Mutating a minibinder against an AbiEii/AbiGii family toxin

The target is a Streptococcus nucleotidyl transferase of the AbiEii/AbiGii toxin family.

Target sequence: MQSVFSENKLEVWTYNLETVLAEKLETIIRRGAASTRPRDRYDLYTLYHLRKDEIDIPILKTALNNTAKKRESLDVLINWESQLEVIRSSDYQNQLWSRYQKSFRYASEISFEESVEVVAIILNQLGG

Starting binder sequence: QHEIFTIYEIIDEFEEMIKSTNGNEEEFDESEDAVFERVYERLEKTGNKEEIEELMILLISFFEKIRNQ

Here is the predicted structure of the unmutated complex.
Amino acid sequence: MQSVFSENKLEVWTYNLETVLAEKLETIIRRGAASTRPRDRYDLYTLYHLRKDEIDIPILKTALNNTAKKRESLDVLINWESQLEVIRSSDYQNQLWSRYQKSFRYASEISFEESVEVVAIILNQLGG
Amino acid sequence: QHEIFTIYEIIDEFEEMIKSTNGNEEEFDESEDAVFERVYERLEKTGNKEEIEELMILLISFFEKIRNQ
């Protein structure tokens, strides 16, 4: 039986940036204010700020559309602005982020607002 | 010391815990967070910010692949 860990260790060097970004964006918007995973916004923020000059916008747009089709979330992603506003104004998401920041030093310098606005920054570049 | 091996050692240390989550999303998320914190603790001591950033990105990619399988 092949180990998921062994296979993924070998493949991590080739993982496509636009694919990861698309999957994170879709998950964040689809789950909206019901999300229990502040990590998804941490991951998106980190990828964007460290690799933004490497992002191929047409490729990301295609990857996001493909992810949304596969997960049946096209309608939600069309309305991403309203989904993001629900997150932005959510006391629950703000408190969840505050606990996350305090628990994990690697996220300590990323504000809740920055974690939300990175989503808008990227999606605006896609013309969405 | 070559820091990519450090990440793999940490992942190996957490492998049984992550496997034991057996589809429980909350337990998997907690294990993922623990791995990130442990990796960061080891890497921040090196003082090499660029290497830390690259390795955090690799870790993000690793867990994204696992989550989507």

All structures and binding outcomes here are computed predictions, with no measurements behind them.

The first step puts methionine in place of the binder's Glu53, in helix 3. Predicted binding trails that of the starting design, our initial reference. Both side chains lie against the target's Leu50, so a greasier residue finds no new partner. Meanwhile the binder's Ile11, Leu58 and Ile66 lose hydrophobic contacts, which may account for the drop.

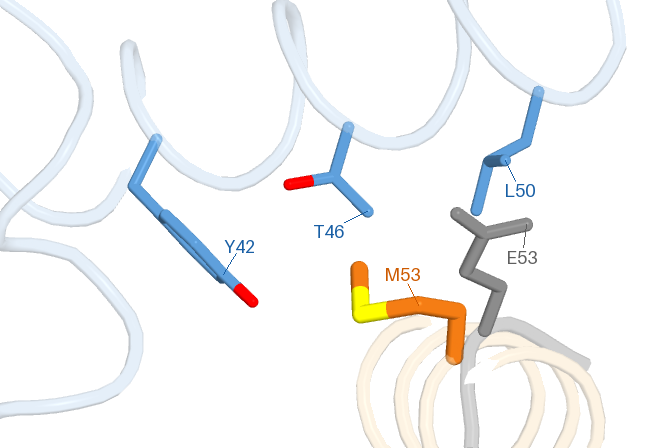
Position 53 as glutamate (old, gray) and methionine (new, orange), with the target's Tyr42, Thr46 and Leu50 in blue. Here and below, any dashes link polar atoms that lie close in one sampled model; a bond that most other predictions lack is treated as absent in the text.

With glutamine in place of the binder's Phe36, in helix 2, predicted binding goes down sharply. The phenylalanine rests against the target's Arg39, Tyr42 and Tyr106. Glutamine hydrogen-bonds to Arg39 but reaches neither tyrosine, which suggests that a small polar group is a poor substitute for a ring in this aromatic patch.

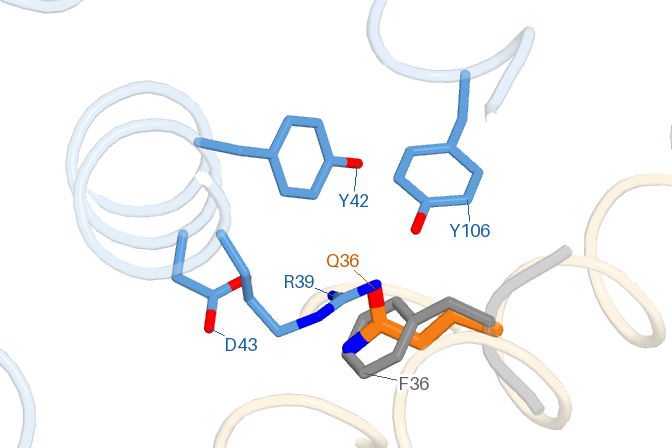
Glutamine in place of Phe36, beside the target's Arg39, Tyr42, Asp43 and Tyr106.

If the binder takes tyrosines in place of both Met56 in helix 3 and Gln69 at its tail, the modelled complex is much less stable. Tyr56 trades methionine's contact with the target's Tyr106 for Tyr42, Thr46 and a hydrogen bond to Asp43. Tyr69 finds no lasting partner, where glutamine only grazed the target. The binder also shifts, and its first helix loses contacts with the target's Phe5. Either mutation could be responsible.

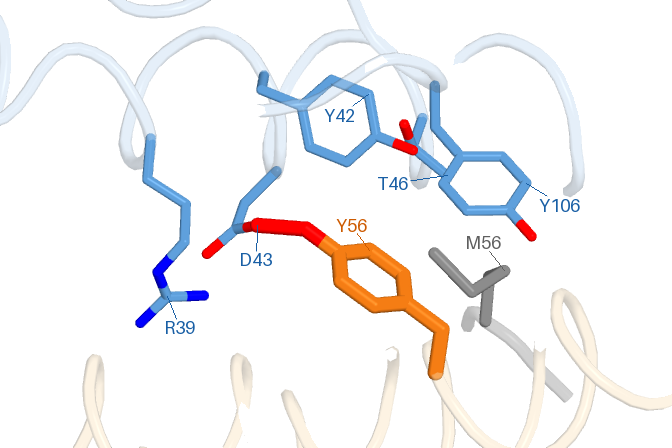
Tyrosine in place of Met56, with the target's Arg39, Tyr42, Asp43, Thr46 and Tyr106.

With histidine in place of Met56 and phenylalanine in place of Ser61, both in helix 3, the binder's predicted hold tightens. Serine hardly reached the target's Val20, whereas phenylalanine settles against Tyr15, Leu17 and Val20, plausibly burying an underused hydrophobic surface. His56 leaves the target's Tyr106 to meet Tyr42 and hydrogen-bond to Asp43. Tyr56 made those contacts too, so they alone do not guarantee a gain, and the binder's Phe36 loses both its tyrosine partners in this model. The credit cannot be divided, and the pair becomes the new reference.

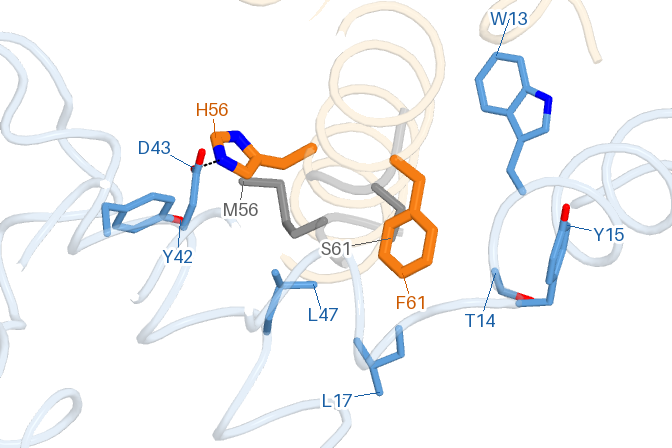
Phenylalanine in place of Ser61 and histidine in place of Met56, near the target's Tyr15, Leu17, Tyr42 and Asp43.

Next comes asparagine in place of the binder's Asp33, in helix 2, and predicted affinity turns out lower. Aspartate forms salt bridges with the target's Arg37 and Arg39. Asparagine, similar in shape but neutral, manages a hydrogen bond to Arg39 and a contact with Phe104. The missing charge is the likely cost.

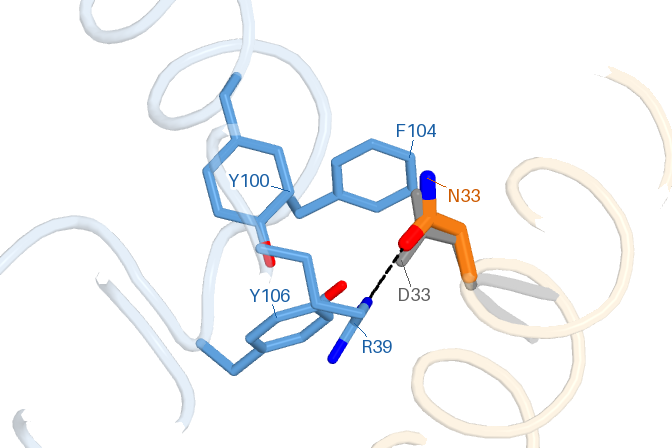
Asparagine in place of Asp33 near the target's Arg39, Phe104 and Tyr106, with the old binder laid onto the new pose.

A variant with proline in place of Glu53 and aspartate in place of Glu64, both in helix 3, trails the reference in predicted binding. Proline only brushes the target's Thr46 and Leu50, and it tends to disturb helices. The shorter Asp64 loses the salt bridge to the target's Lys24 while staying near the like-charged Glu23. Either change could contribute.

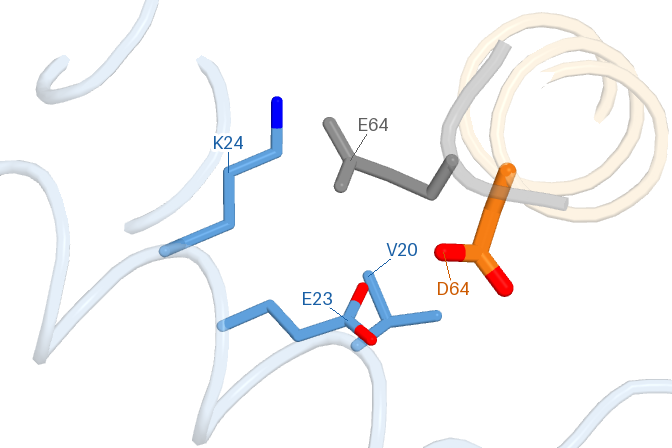
Aspartate in place of Glu64, beside the target's Val20, Glu23 and Lys24.

With tyrosine in place of Asp29 in helix 2 and phenylalanine in place of Leu58 in helix 3, predicted binding goes down. Tyr29 gives up salt bridges to the target's Arg31 and Arg37, instead lying against Arg37 and Arg39 and hydrogen-bonding to the latter's backbone. Phe58 touches the target's Val12, where leucine met Trp13. The step cannot tell us which exchange matters more.

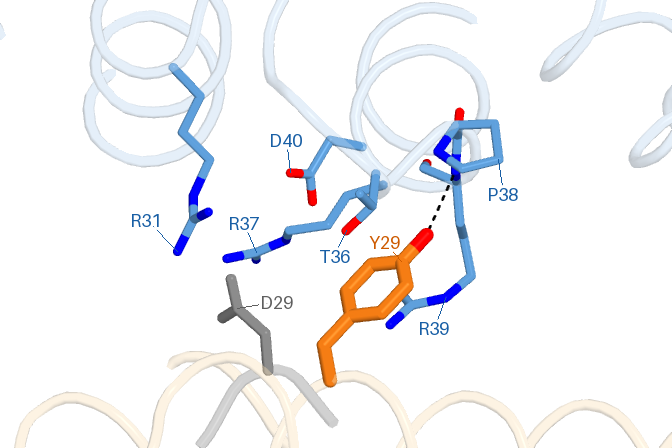
Tyrosine in place of Asp29, among the target's Arg31, Arg37 and Arg39.

Give the binder arginine in place of Glu32, in helix 2, and the modelled complex becomes more stable. Glutamate pairs with the target's Arg37 and Arg39 but sits close to the like-charged Asp43. Arginine forms a salt bridge with Asp43, although it now has the target's Lys24 and Arg39 as positive neighbours. The binder's Glu25 picks up Arg37 and its Asp29 picks up Arg39, at the expense of some other contacts. Reversing the charge may pay because nearby acids can cover those arginines. Arg32 joins His56 and Phe61 in the reference.

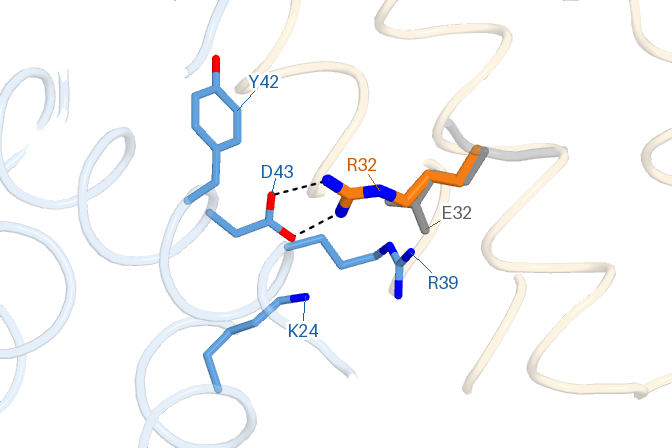
Arginine in place of Glu32 near the target's Lys24, Arg39, Tyr42 and Asp43, with the old binder laid onto the new pose.

With tyrosine in place of Asp29 and asparagine in place of Asp33, the predicted hold loosens greatly. Tyr29 still touches the target's Arg39 and Asn33 still touches Phe104, but their salt bridges to Arg37 and Arg39 are gone. Removing both acids probably leaves Arg39 poorly compensated, especially with the binder's Arg32 beside it.

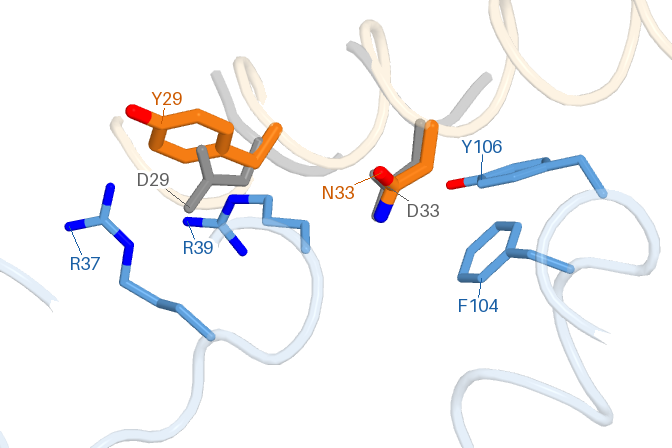
Asparagine in place of Asp33 and tyrosine in place of Asp29, with the target's Arg37, Arg39, Phe104 and Tyr106.

Trying asparagine in place of Asp33 alone on this reference, predicted affinity turns out lower. Asn33 keeps the contact with the target's Phe104 and adds a hydrogen bond to Tyr106, and the binder's Glu37 gains a salt bridge to Arg105. These apparently fail to repay the lost bridge to Arg39 and the one the binder's Asp29 loses to Arg37.

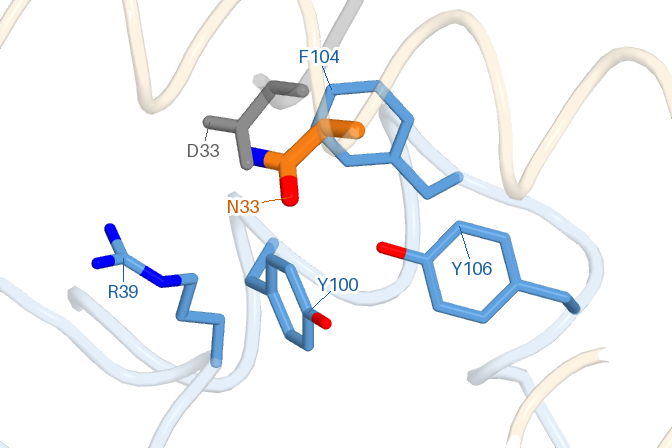
Asparagine in place of Asp33, with the target's Arg39, Tyr100, Phe104 and Tyr106.

For lysine in place of Glu44, in helix 2, together with aspartate in place of Glu64, predicted binding resembles that of the reference. Lys44 turns a salt bridge with the target's Arg105 into a meeting of like charges. Asp64 loses the bridge to Lys24, but also moves clear of the target's Asp43. Neither bridge seems essential, and suspicion for the earlier Pro53 and Asp64 result shifts toward the proline, though the reference has since changed.

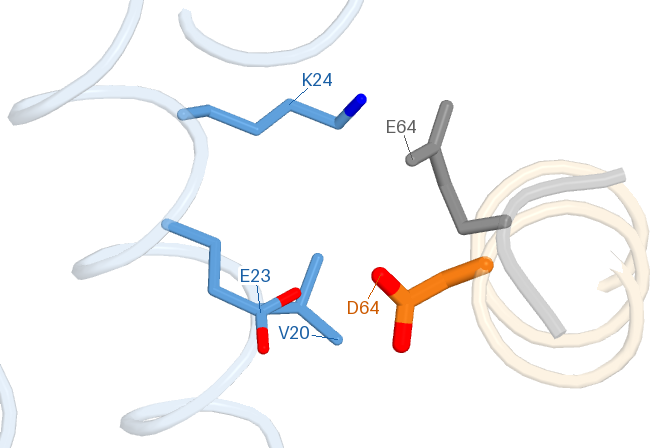
Aspartate in place of Glu64, near the target's Val20, Glu23 and Lys24.

With asparagine in place of Asp33 and lysine in place of Glu44, predicted binding goes down. Asn33 again exchanges its bridge to the target's Arg39 for a hydrogen bond to Tyr106, while Lys44 faces Arg105. Since asparagine alone gives a similar drop, it is the likelier cause.

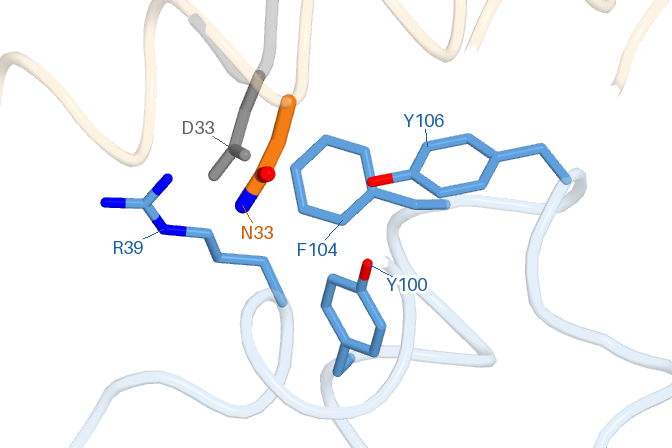
Asparagine in place of Asp33, near the target's Arg39, Phe104 and Tyr106.

If the binder takes only tyrosine in place of Asp29, the modelled complex is about as stable as before. The salt bridges to the target's Arg37 and Arg39 disappear, but the ring lies against both arginines and hydrogen-bonds to Arg37, which may compensate. Given the large drop when Asn33 accompanies it, this tolerance seems to depend on keeping the binder's Asp33.

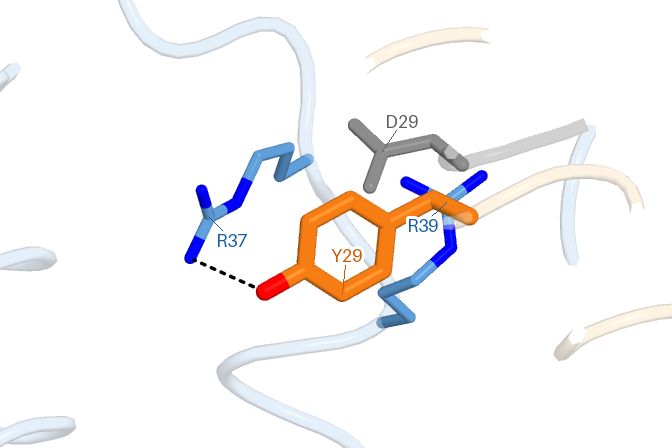
Tyrosine in place of Asp29, beside the target's Arg37 and Arg39.

With glutamine in place of the binder's Ala34, in helix 2, the predicted hold is essentially unchanged. Neither residue makes a lasting contact with the target, and the few contacts gained elsewhere bring no clear benefit.

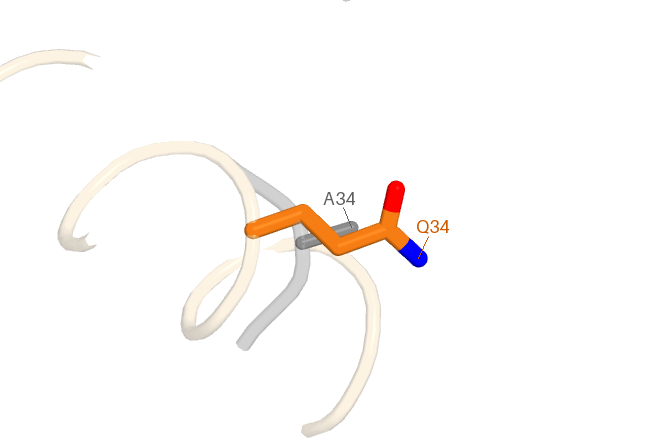
Glutamine in place of Ala34, with no target residue close enough to draw.

After asparagine in place of Asp33 and lysine in place of Asn68, near the end of helix 3, predicted affinity turns out lower. Lys68 converts a hydrogen bond with the target's Glu23 into a salt bridge and also hydrogen-bonds to Tyr15. That looks favorable, but it does not rescue Asn33, which once more lacks the bridge to the target's Arg39.

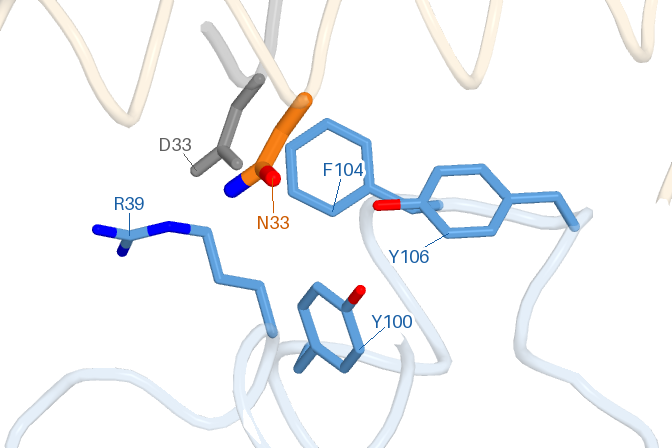
Asparagine in place of Asp33, alongside the target's Arg39, Phe104 and Tyr106.

With lysine in place of the binder's Glu37, in helix 2, predicted binding resembles that of the reference. Both residues lean on the target's Phe104, probably through their hydrocarbon stems, so the charge at the tip appears to matter little.

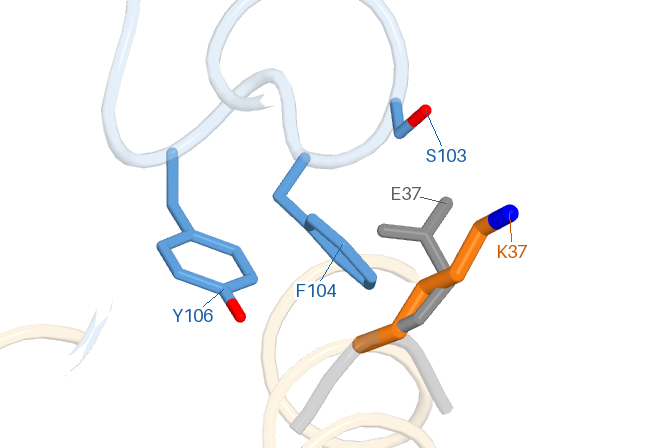
Lysine in place of Glu37, near the target's Ser103, Phe104 and Tyr106.

The best design overall carries Arg32, His56 and Phe61. It is predicted to bind far better than the starting design, and its interface is modelled with confidence.

Final binder sequence: QHEIFTIYEIIDEFEEMIKSTNGNEEEFDESRDAVFERVYERLEKTGNKEEIEELHILLIFFFEKIRNQ

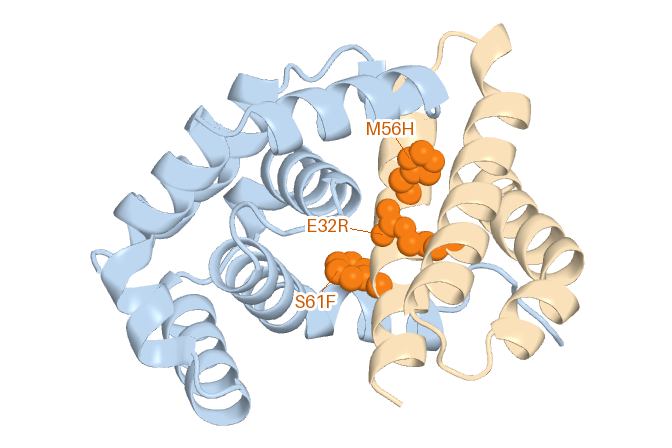
The final complex, with the target pale blue, the binder pale orange and the side chains that differ from the start as orange spheres.

Against this target, the predictions favor a binder that pairs carefully placed charges with hydrophobic cover. On helix 2, they favor aspartate at 33 for the target's Arg39, arginine at 32 for Asp43, and an aromatic ring at 36 against Tyr42 and Tyr106. The binder's Glu25 and Asp29 serve the target's cluster of Arg31, Arg37 and Arg39, though position 29 accepts tyrosine while Asp33 remains.

On helix 3, they favor histidine at 56 beside the target's Tyr42 together with phenylalanine at 61 against Leu17, Val20 and Leu47, a pair tested only jointly. The binder's Ile57 and Ile60, never varied, add hydrophobic cover around the target's Leu47. Binder positions 34 and 37 look forgiving, as do 44 and 64 for the pair tried.

The predictions disfavor neutralizing the binder's Asp33, above all together with Asp29, and replacing its Phe36 with glutamine. Methionine at 53 also fares poorly, and proline at 53 and the tyrosine pair at 56 and 69 warrant caution.